Side-chain changes in a nanobody against phosphoribosyl-ATP pyrophosphatase

The target was phosphoribosyl-ATP pyrophosphatase from Novosphingobium aromaticivorans.

Target sequence: MEHGEILARLEATIAERRLGDPSASYVAKLNAKGLAKIAQKVGEEGTETVIAALAGDRKELVGEAADLIFHLMVLLSAKDVPFAEVLAELARREGTSGIAEKASRSN

Starting nanobody, numbered sequentially along the chain: QVQLVESGGALVQPGGSLRLSCAASGFRFSIDIMRWYRQAPGKEREWVAGISLRIDLSSYEDSVKGRFTISRDDARNTVYLQMNSLKPEDTAVYYCAATLLNGLSSDEDYDYWGQGTQVTVSS

Co-folded model of the target and the binder:
């Protein structure tokens, strides 16, 4: 299964689960608690990913990275930002060297 | 300031149909999601259906799929629950609830609820 298909399916699942019962769906619960809580989860998973990279094993790092991606996608859904827009920005950066891209953004 | 009013509850025979309405008023912020819940006597309140007010997407509890349809009328600021093929186990007080689009809060109970409307399915 292609990486893009997995992400697209996950995005659709998040959108549907946001509609469900907050007492039975983690995504619905996060949505009910609000944007600040969702943003907090993204920061927490980012920190756990750093810890796993520096002091954990491969399985822990894969798990924390998956949690980070998941919560980032929940945040994007809450802000009505299609994940495709993030992918399009990454693709745009592939056509420009990393150094040149940073210089143009600084302007 | 925010008010949800359910209506349309009635006594119907098994196999019958009924449409519930949830009219929203007094909102300073856009509504993100509307949900229907129900509570039968002696039971916990349970989720029935939800609809996004931002995109064309709705979701249903398994026991009502194919029988119930949630829909919206943006001009009237109203959400509907069309209930077909009603069964005695659908008997309950039905509540609507709203989650606001930009409701940033540390409190867990920021959903707004209506007062409920009684649906009774009996011969």
């Amino acid at each position: 299964m292609e990486h893009g298909e997995i992400l697209a399916r996950l995005e659709a699942t998040i959108a549907e689960r946001r509609l469900g019962d907050p007492s039975a769906s983690y995504v619905a619960k996060l949505n009910a608690k609000g944007l600040a809580k969702i943003a907090q989860k993204v920061g927490e998973e980012g920190t756990e990913t750093v810890i796993a990279a520096l002091a954990g094993d491969r399985k822990e790092l894969v798990g924390e990275a998956a949690d980070l991606i998941f919560h980032l996608m929940v945040l994007l859904s809450a802000k009505d930002v299609p994940f495709a827009e993030v992918l399009a920005e990454l693709a745009r950066r592939e056509g420009t060297s990393g150094i040149a891209e940073k210089a143009s953004r600084s302007n | 300031q925010v008010q949800l009013v359910e209506s349309g509850g009635a006594l119907v025979q098994p196999g019958g149909s009924l449409r519930l309405s949830c009219a929203a008023s007094g909102f300073r912020f856009s509504i993100d999601i509307m949900r229907w819940y129900r509570q039968a006597p002696g039971k916990e309140r349970e989720w029935v259906a939800g609809i996004s007010l931002r995109i064309d997407l709705s979701s249903y509890e398994d026991s009502v799929k194919g029988r119930f349809t949630i829909s919206r009328d943006d001009a009237r600021n109203t959400v509907y629950l069309q209930m077909n093929s009603l069964k005695p186990e659908d008997t309950a007080v039905y509540y609507c609830a709203a989650t606001l689009l930009n409701g940033l809060s540390s409190d867990e109970d920021y959903d707004y609820w209506g007062q409920g409307t009684q649906v009774t399915v009996s011969s």

All structures and outcomes here were computed by comparing predicted complexes; none was measured.

The first variant made four changes to the binder, Ile33→Val, Ile55→Thr, Gly103→Asn and Ser106→Pro, and predicted binding went up. In CDR1, Val33 still lay against target Leu19 but no longer against Arg18, while Pro106 in CDR3 reached target Lys37. Binder Arg35 gained a hydrogen bond to target Asn31, and binder Asp109 a salt bridge to target Lys33, although framework Trp47 lost its bond to the Leu19 backbone. No single change could be credited, and all four were carried forward.

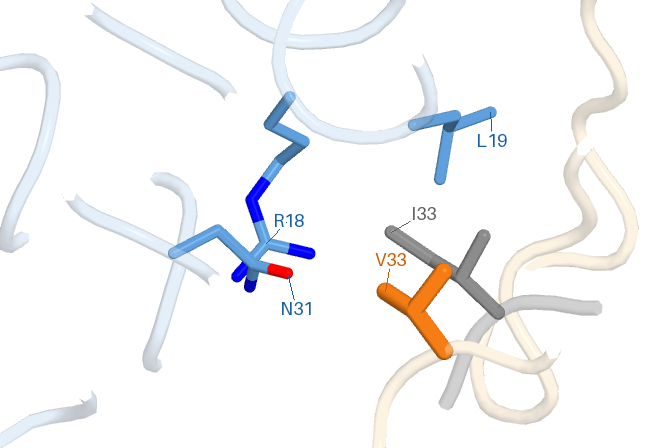
Ile33→Val near target Arg18, Leu19 and Asn31, with the old side chain gray, the new one orange and target residues blue. Throughout, dashed lines are the polar contacts of just the one model drawn; some don't hold up in repeat predictions, and the text doesn't count them.

Ile51→Val, in CDR2, left the modelled binder about as sticky as the best design so far. Either side chain only grazed target Leu19, so there was probably little to lose by trimming a methyl group. Ile51 stayed.

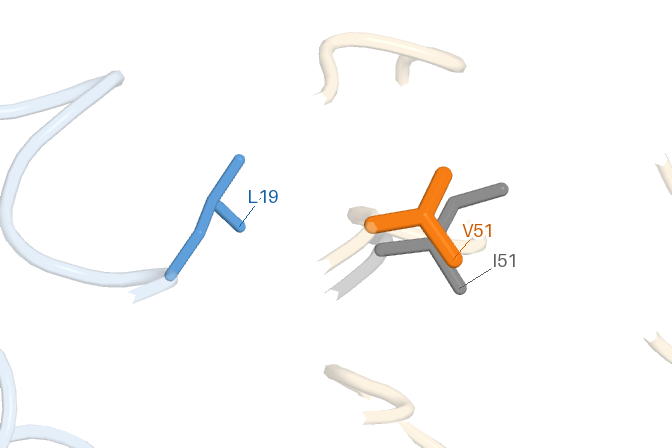
Ile51→Val beside target Leu19.

The complex with the Ser59→Met variant was predicted to be about as tight as with the best design so far. The longer side chain rested on target Glu16 instead of Leu19, and binder Asp109 lost its salt bridge. The exchange brought no clear benefit and was not kept.

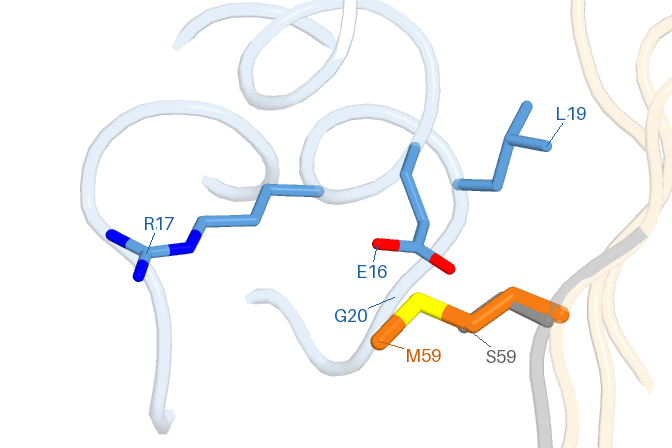
Ser59→Met with target Glu16, Arg17, Leu19 and Gly20.

With Val33→Thr present, the binder's predicted hold loosened sharply, and it could no longer be placed reliably on the target. Threonine has nearly the shape of valine but trades a methyl for a hydroxyl. Since isoleucine and valine had both lain against target Leu19, that contact probably needed a nonpolar surface.

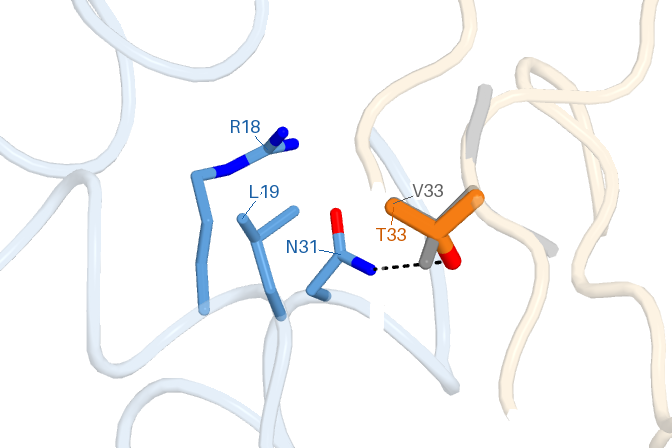
Val33→Thr with target Arg18, Leu19 and Asn31.

What Asp32→Ser did to computed binding was reduce it greatly. The binder's aspartate had formed a salt bridge with target Arg18 and a hydrogen bond with target Asn31; with serine, no convincing complex emerged. A short, neutral side chain presumably could not serve both partners.

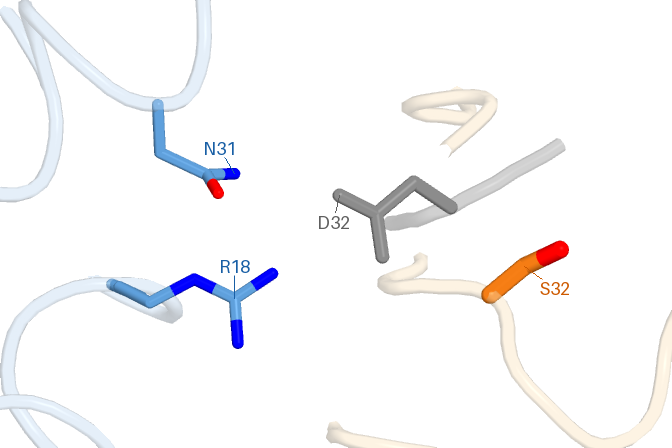
Asp32→Ser with target Arg18 and Asn31.

According to the prediction, a variant combining Arg35→Tyr, Gly50→Asn, Arg54→Ser and Tyr110→Phe bound far worse than the best design so far. Its position on the target was uncertain. Binder Arg35 had hydrogen-bonded to the backbone of target Arg18, Leu19 and Gly20, as well as to Asn31. Tyrosine could hardly reproduce that network, but the other three changes may also have hurt.

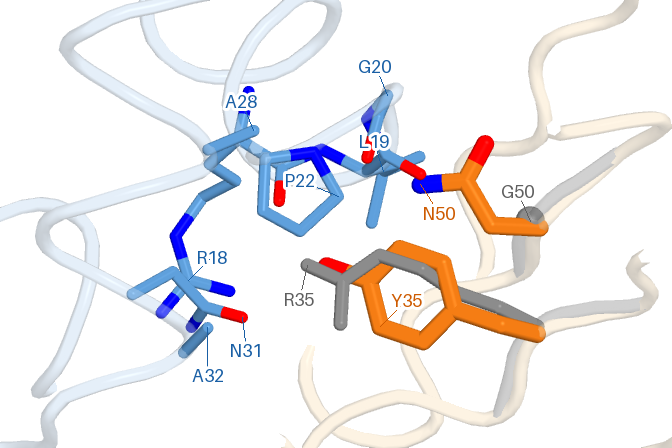
Arg35→Tyr and Gly50→Asn, laid onto the earlier design's pose, near target Arg18, Leu19, Gly20 and Asn31.

With Asp111→Leu, in CDR3, predicted binding went up substantially. Aspartate had only brushed target Ala32, and leucine brushed both Ala32 and Pro22. Binder Trp47 settled against target Leu19 and regained its bond to that backbone, and binder Thr99 gained a hydrogen bond to target Asn31, while Asp109 lost its salt bridge. The leucine's own contacts seemed too light to explain the gain; removing a charge beside nonpolar residues may have let the wider interface seat better. The change was kept.

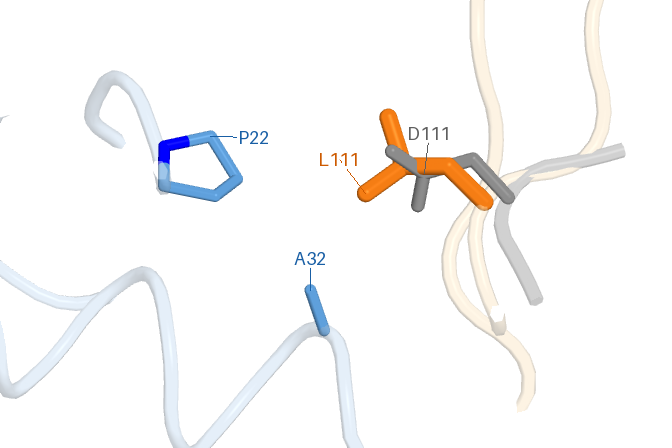
Asp111→Leu with target Pro22 and Ala32.

Thr55→Glu rendered the modelled binder less sticky than the best design so far, which now carried Leu111. Threonine had just reached target Asp80, and glutamate put a second negative charge close to it, making repulsion a likely cause. Binder Trp47 also lost its packing against target Leu19.

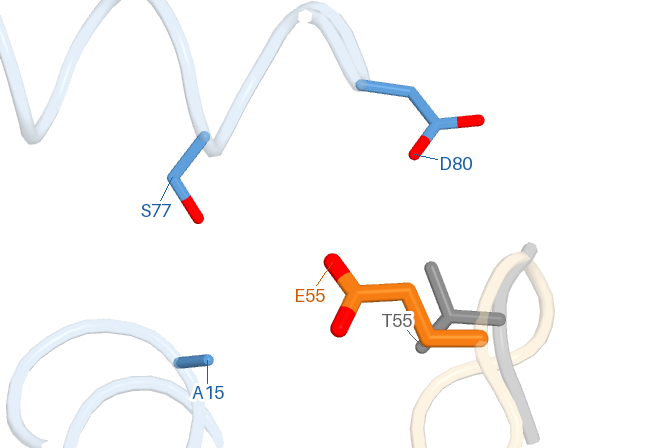
Thr55→Glu with target Ala15, Ser77 and Asp80.

The complex with the Arg35→Ser variant was predicted to be far weaker than with the best design so far, and had no dependable geometry. This time the arginine was changed alone. Serine was probably too short, and had too few hydrogen-bond donors, to link the target's Arg18–Gly20 backbone with Asn31 while covering Pro22.

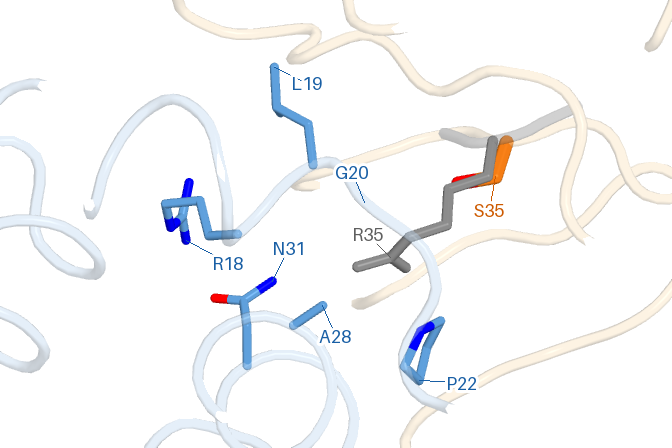
Arg35→Ser with target Arg18, Leu19, Gly20, Pro22 and Asn31.

When Arg35→Ile, Ser52→Arg, Arg54→His and Tyr110→Ile were present together, the expected hold loosened drastically. No trustworthy arrangement was found. Losing Arg35 may have been enough, given the serine result, but the variant also replaced binder Arg54, which had bonded to the backbone of target Ser77 and Ala78, and Tyr110, which had covered target Ala32 and Lys33.

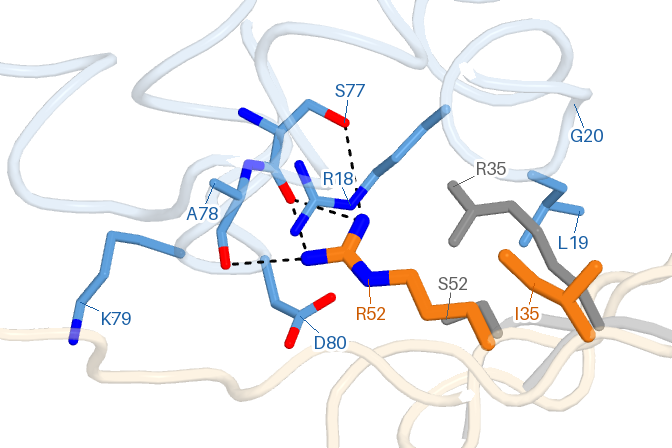
Ser52→Arg and Arg35→Ile with target Arg18 to Gly20 and Ser77 to Asp80.

The effect of Gly50→Tyr was to cut predicted binding severely, leaving the binder without a well-defined position. The glycine had made only glancing contact with target Leu19, but its value may have lain in having no side chain where an aromatic ring would crowd the interface.

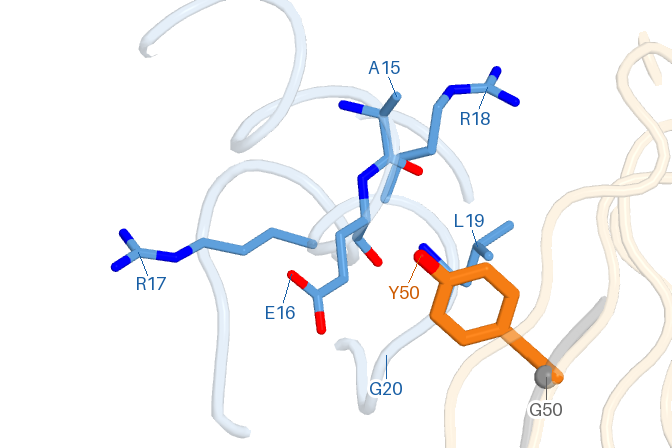
Gly50→Tyr, laid onto the earlier design's pose, with target Ala15 to Gly20.

By the prediction, the variant with Asp32→Thr, Val33→Thr, Ser58→Phe and Tyr110→Leu bound far worse than the best design so far. It gave no reliable complex to inspect. It removed the charge that paired with target Arg18 and repeated the unfavorable threonine beside target Leu19, so it said little about binder positions 58 and 110.

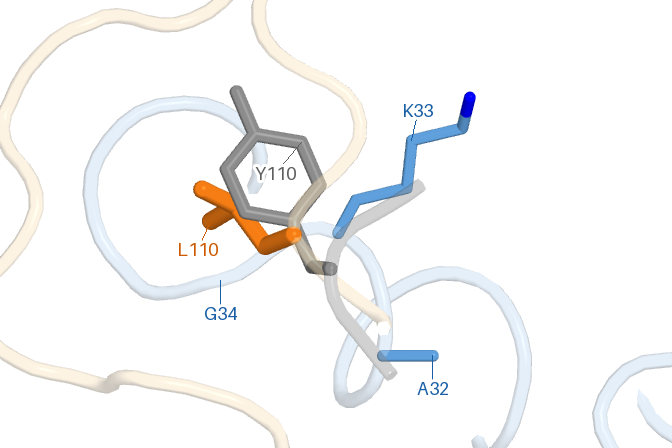
Tyr110→Leu with target Ala32, Lys33 and Gly34.

With Leu57→Glu, in CDR2, predicted binding went down steeply. Leucine had nestled against Ala15 and Leu19 on a target helix, whereas glutamate scarcely reached them. Binder Asp32, Arg35 and Thr99 all lost their hydrogen bonds to target Asn31 as well, suggesting that a charge on this hydrophobic patch disturbed the fit well beyond its own neighbors.

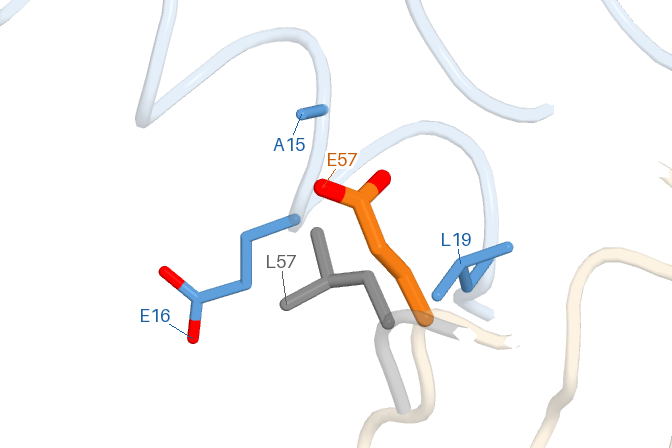
Leu57→Glu with target Ala15, Glu16 and Leu19.

Together, Val33→Pro, Ser52→Gly, Arg54→Lys and Asn102→Ser made the modelled binder much less sticky, with no credible placement on the target. Proline may have distorted CDR1 beside target Leu19, and lysine may have failed to replace arginine's bonds to the target backbone, but these effects could not be separated.

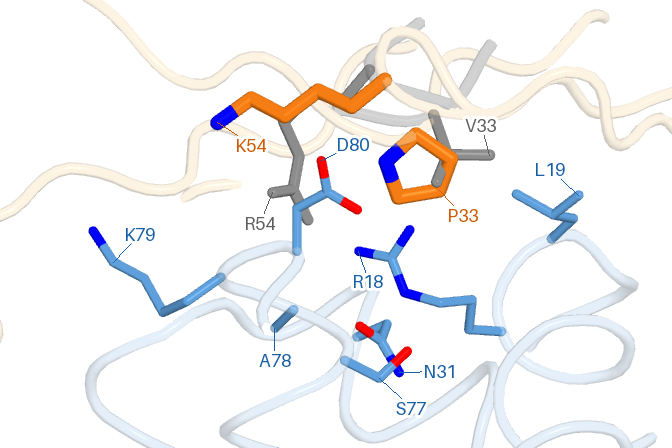
Arg54→Lys and Val33→Pro with target Arg18, Leu19, Asn31 and Ser77 to Asp80.

The Thr99→Ser variant was predicted to form a tighter complex than the best design so far. Serine kept the hydrogen bond to target Asn31 and the contact with Ala32, but no longer pressed against Asn31. Nearby, binder Leu101 gained both packing and a backbone-to-backbone hydrogen bond with target Leu35. Removing the methyl group may have allowed CDR3 to lie closer. This change was carried forward.

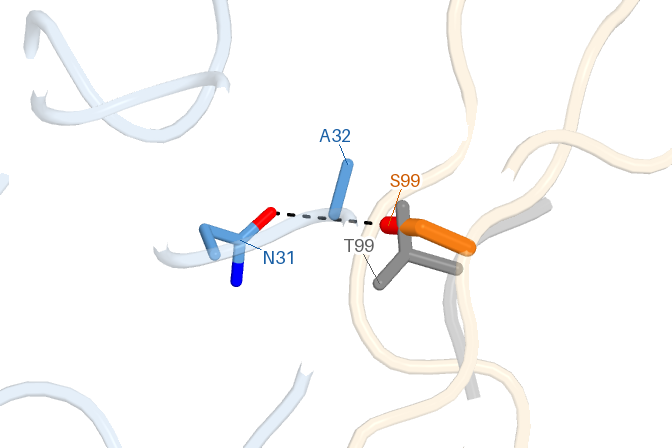
Thr99→Ser with target Asn31 and Ala32.

With Leu53→Ile, Ser99→Thr, Asn103→Gly and Leu111→Met in place, the predicted hold loosened. Thr99 lacked serine's hydrogen bond to target Asn31, and Gly103 lacked asparagine's bond to the backbone of target Lys33. Met111 still met target Pro22, and position 53 stayed off the interface. Binder Arg54 also lost its salt bridge to target Asp80. Undoing Ser99 probably contributed, though perhaps not alone.

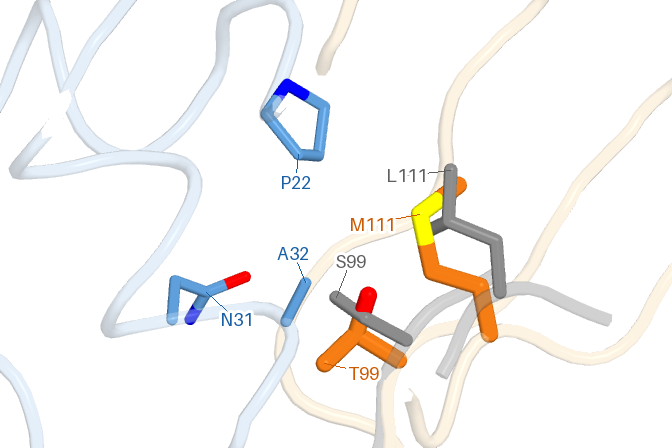
Ser99→Thr and Leu111→Met with target Pro22, Asn31 and Ala32.

What Gly50→Met did was greatly reduce computed binding, and the binder's placement became uncertain. A flexible side chain thus fared as poorly as the rigid tyrosine, supporting the idea that there was little room here beside target Leu19.

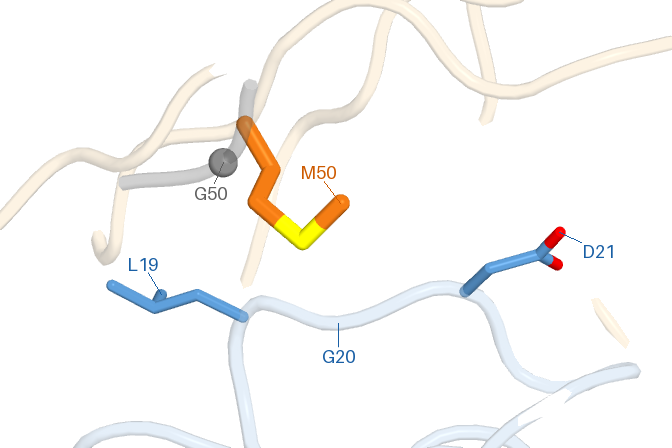
Gly50→Met with target Leu19, Gly20 and Asp21.

According to the prediction, the Tyr110→Gln variant bound much like the best design so far. The ring had lain across target Pro22, Ala32 and Lys33, whereas glutamine only skimmed Ala32. The contacts did not explain why this cost so little. Tyr110 was retained.

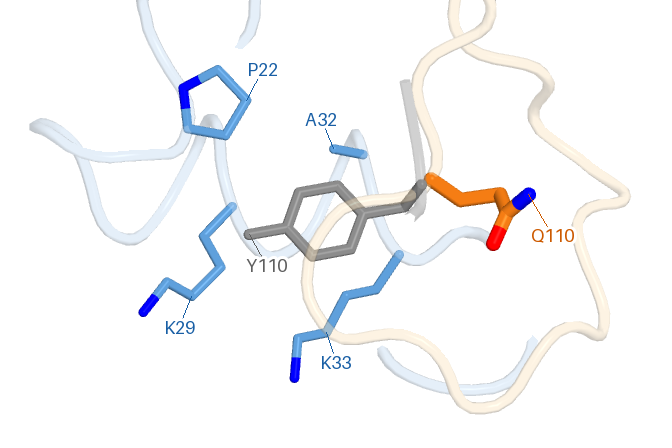
Tyr110→Gln with target Pro22, Lys29, Ala32 and Lys33.

With Ser58→Thr, predicted binding stayed about where it was. Both residues had only marginal contact with target Leu19, so the extra methyl apparently found nothing useful to do. Ser58 remained.

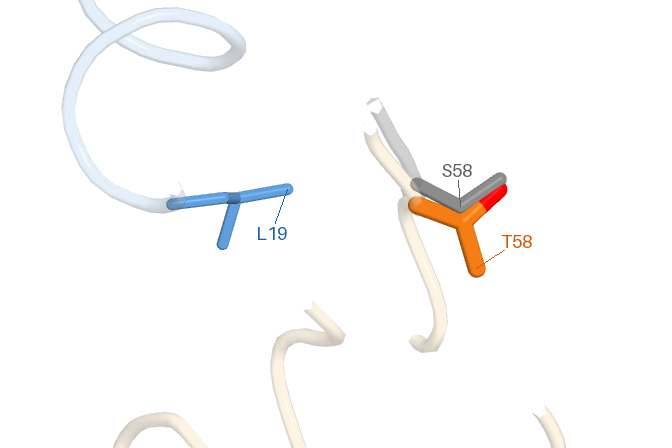
Ser58→Thr beside target Leu19.

The best design overall was the Thr99→Ser variant, which also carried Ile33→Val, Ile55→Thr, Gly103→Asn, Ser106→Pro and Asp111→Leu. It was predicted to bind far better than the starting nanobody, with moderate confidence in the modelled interface.

Final sequence: QVQLVESGGALVQPGGSLRLSCAASGFRFSIDVMRWYRQAPGKEREWVAGISLRTDLSSYEDSVKGRFTISRDDARNTVYLQMNSLKPEDTAVYYCAASLLNNLSPDEDYLYWGQGTQVTVSS

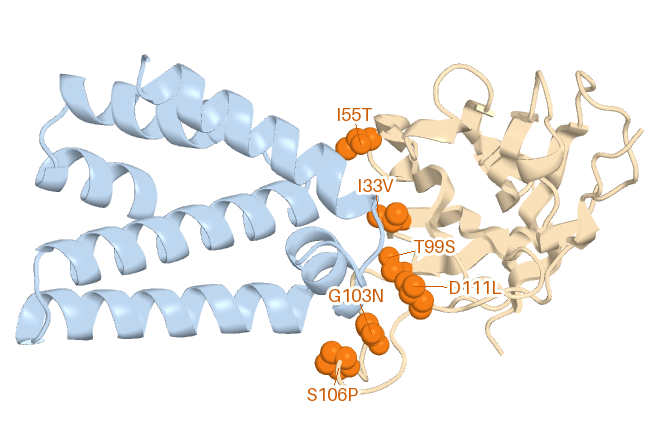
The final complex, with the target pale blue, the binder pale orange and side chains that differ from the start as orange spheres.

Taken together, the predictions favored a binder that surrounded target Leu19 with nonpolar side chains and hydrogen-bonded to the groups nearby. Binder Val33, Trp47 and Leu57 supplied the nonpolar surface, with glycine at 50 apparently leaving room. Binder Arg35 bonded to the target's Arg18–Gly20 backbone and Asn31, and an acidic residue at 32 paired with target Arg18. In CDR3, the predictions preferred a small hydroxyl side chain at 99, beside target Asn31, and leucine over aspartate at 111, near target Pro22.

Binder positions 51, 58, 59 and 110 tolerated the single changes tried, without gain. The predictions argued against replacing Arg35 or Asp32, adding bulk at 50, putting a polar group at 33, or placing a negative charge at 57, against the hydrophobic patch, or at 55, next to target Asp80.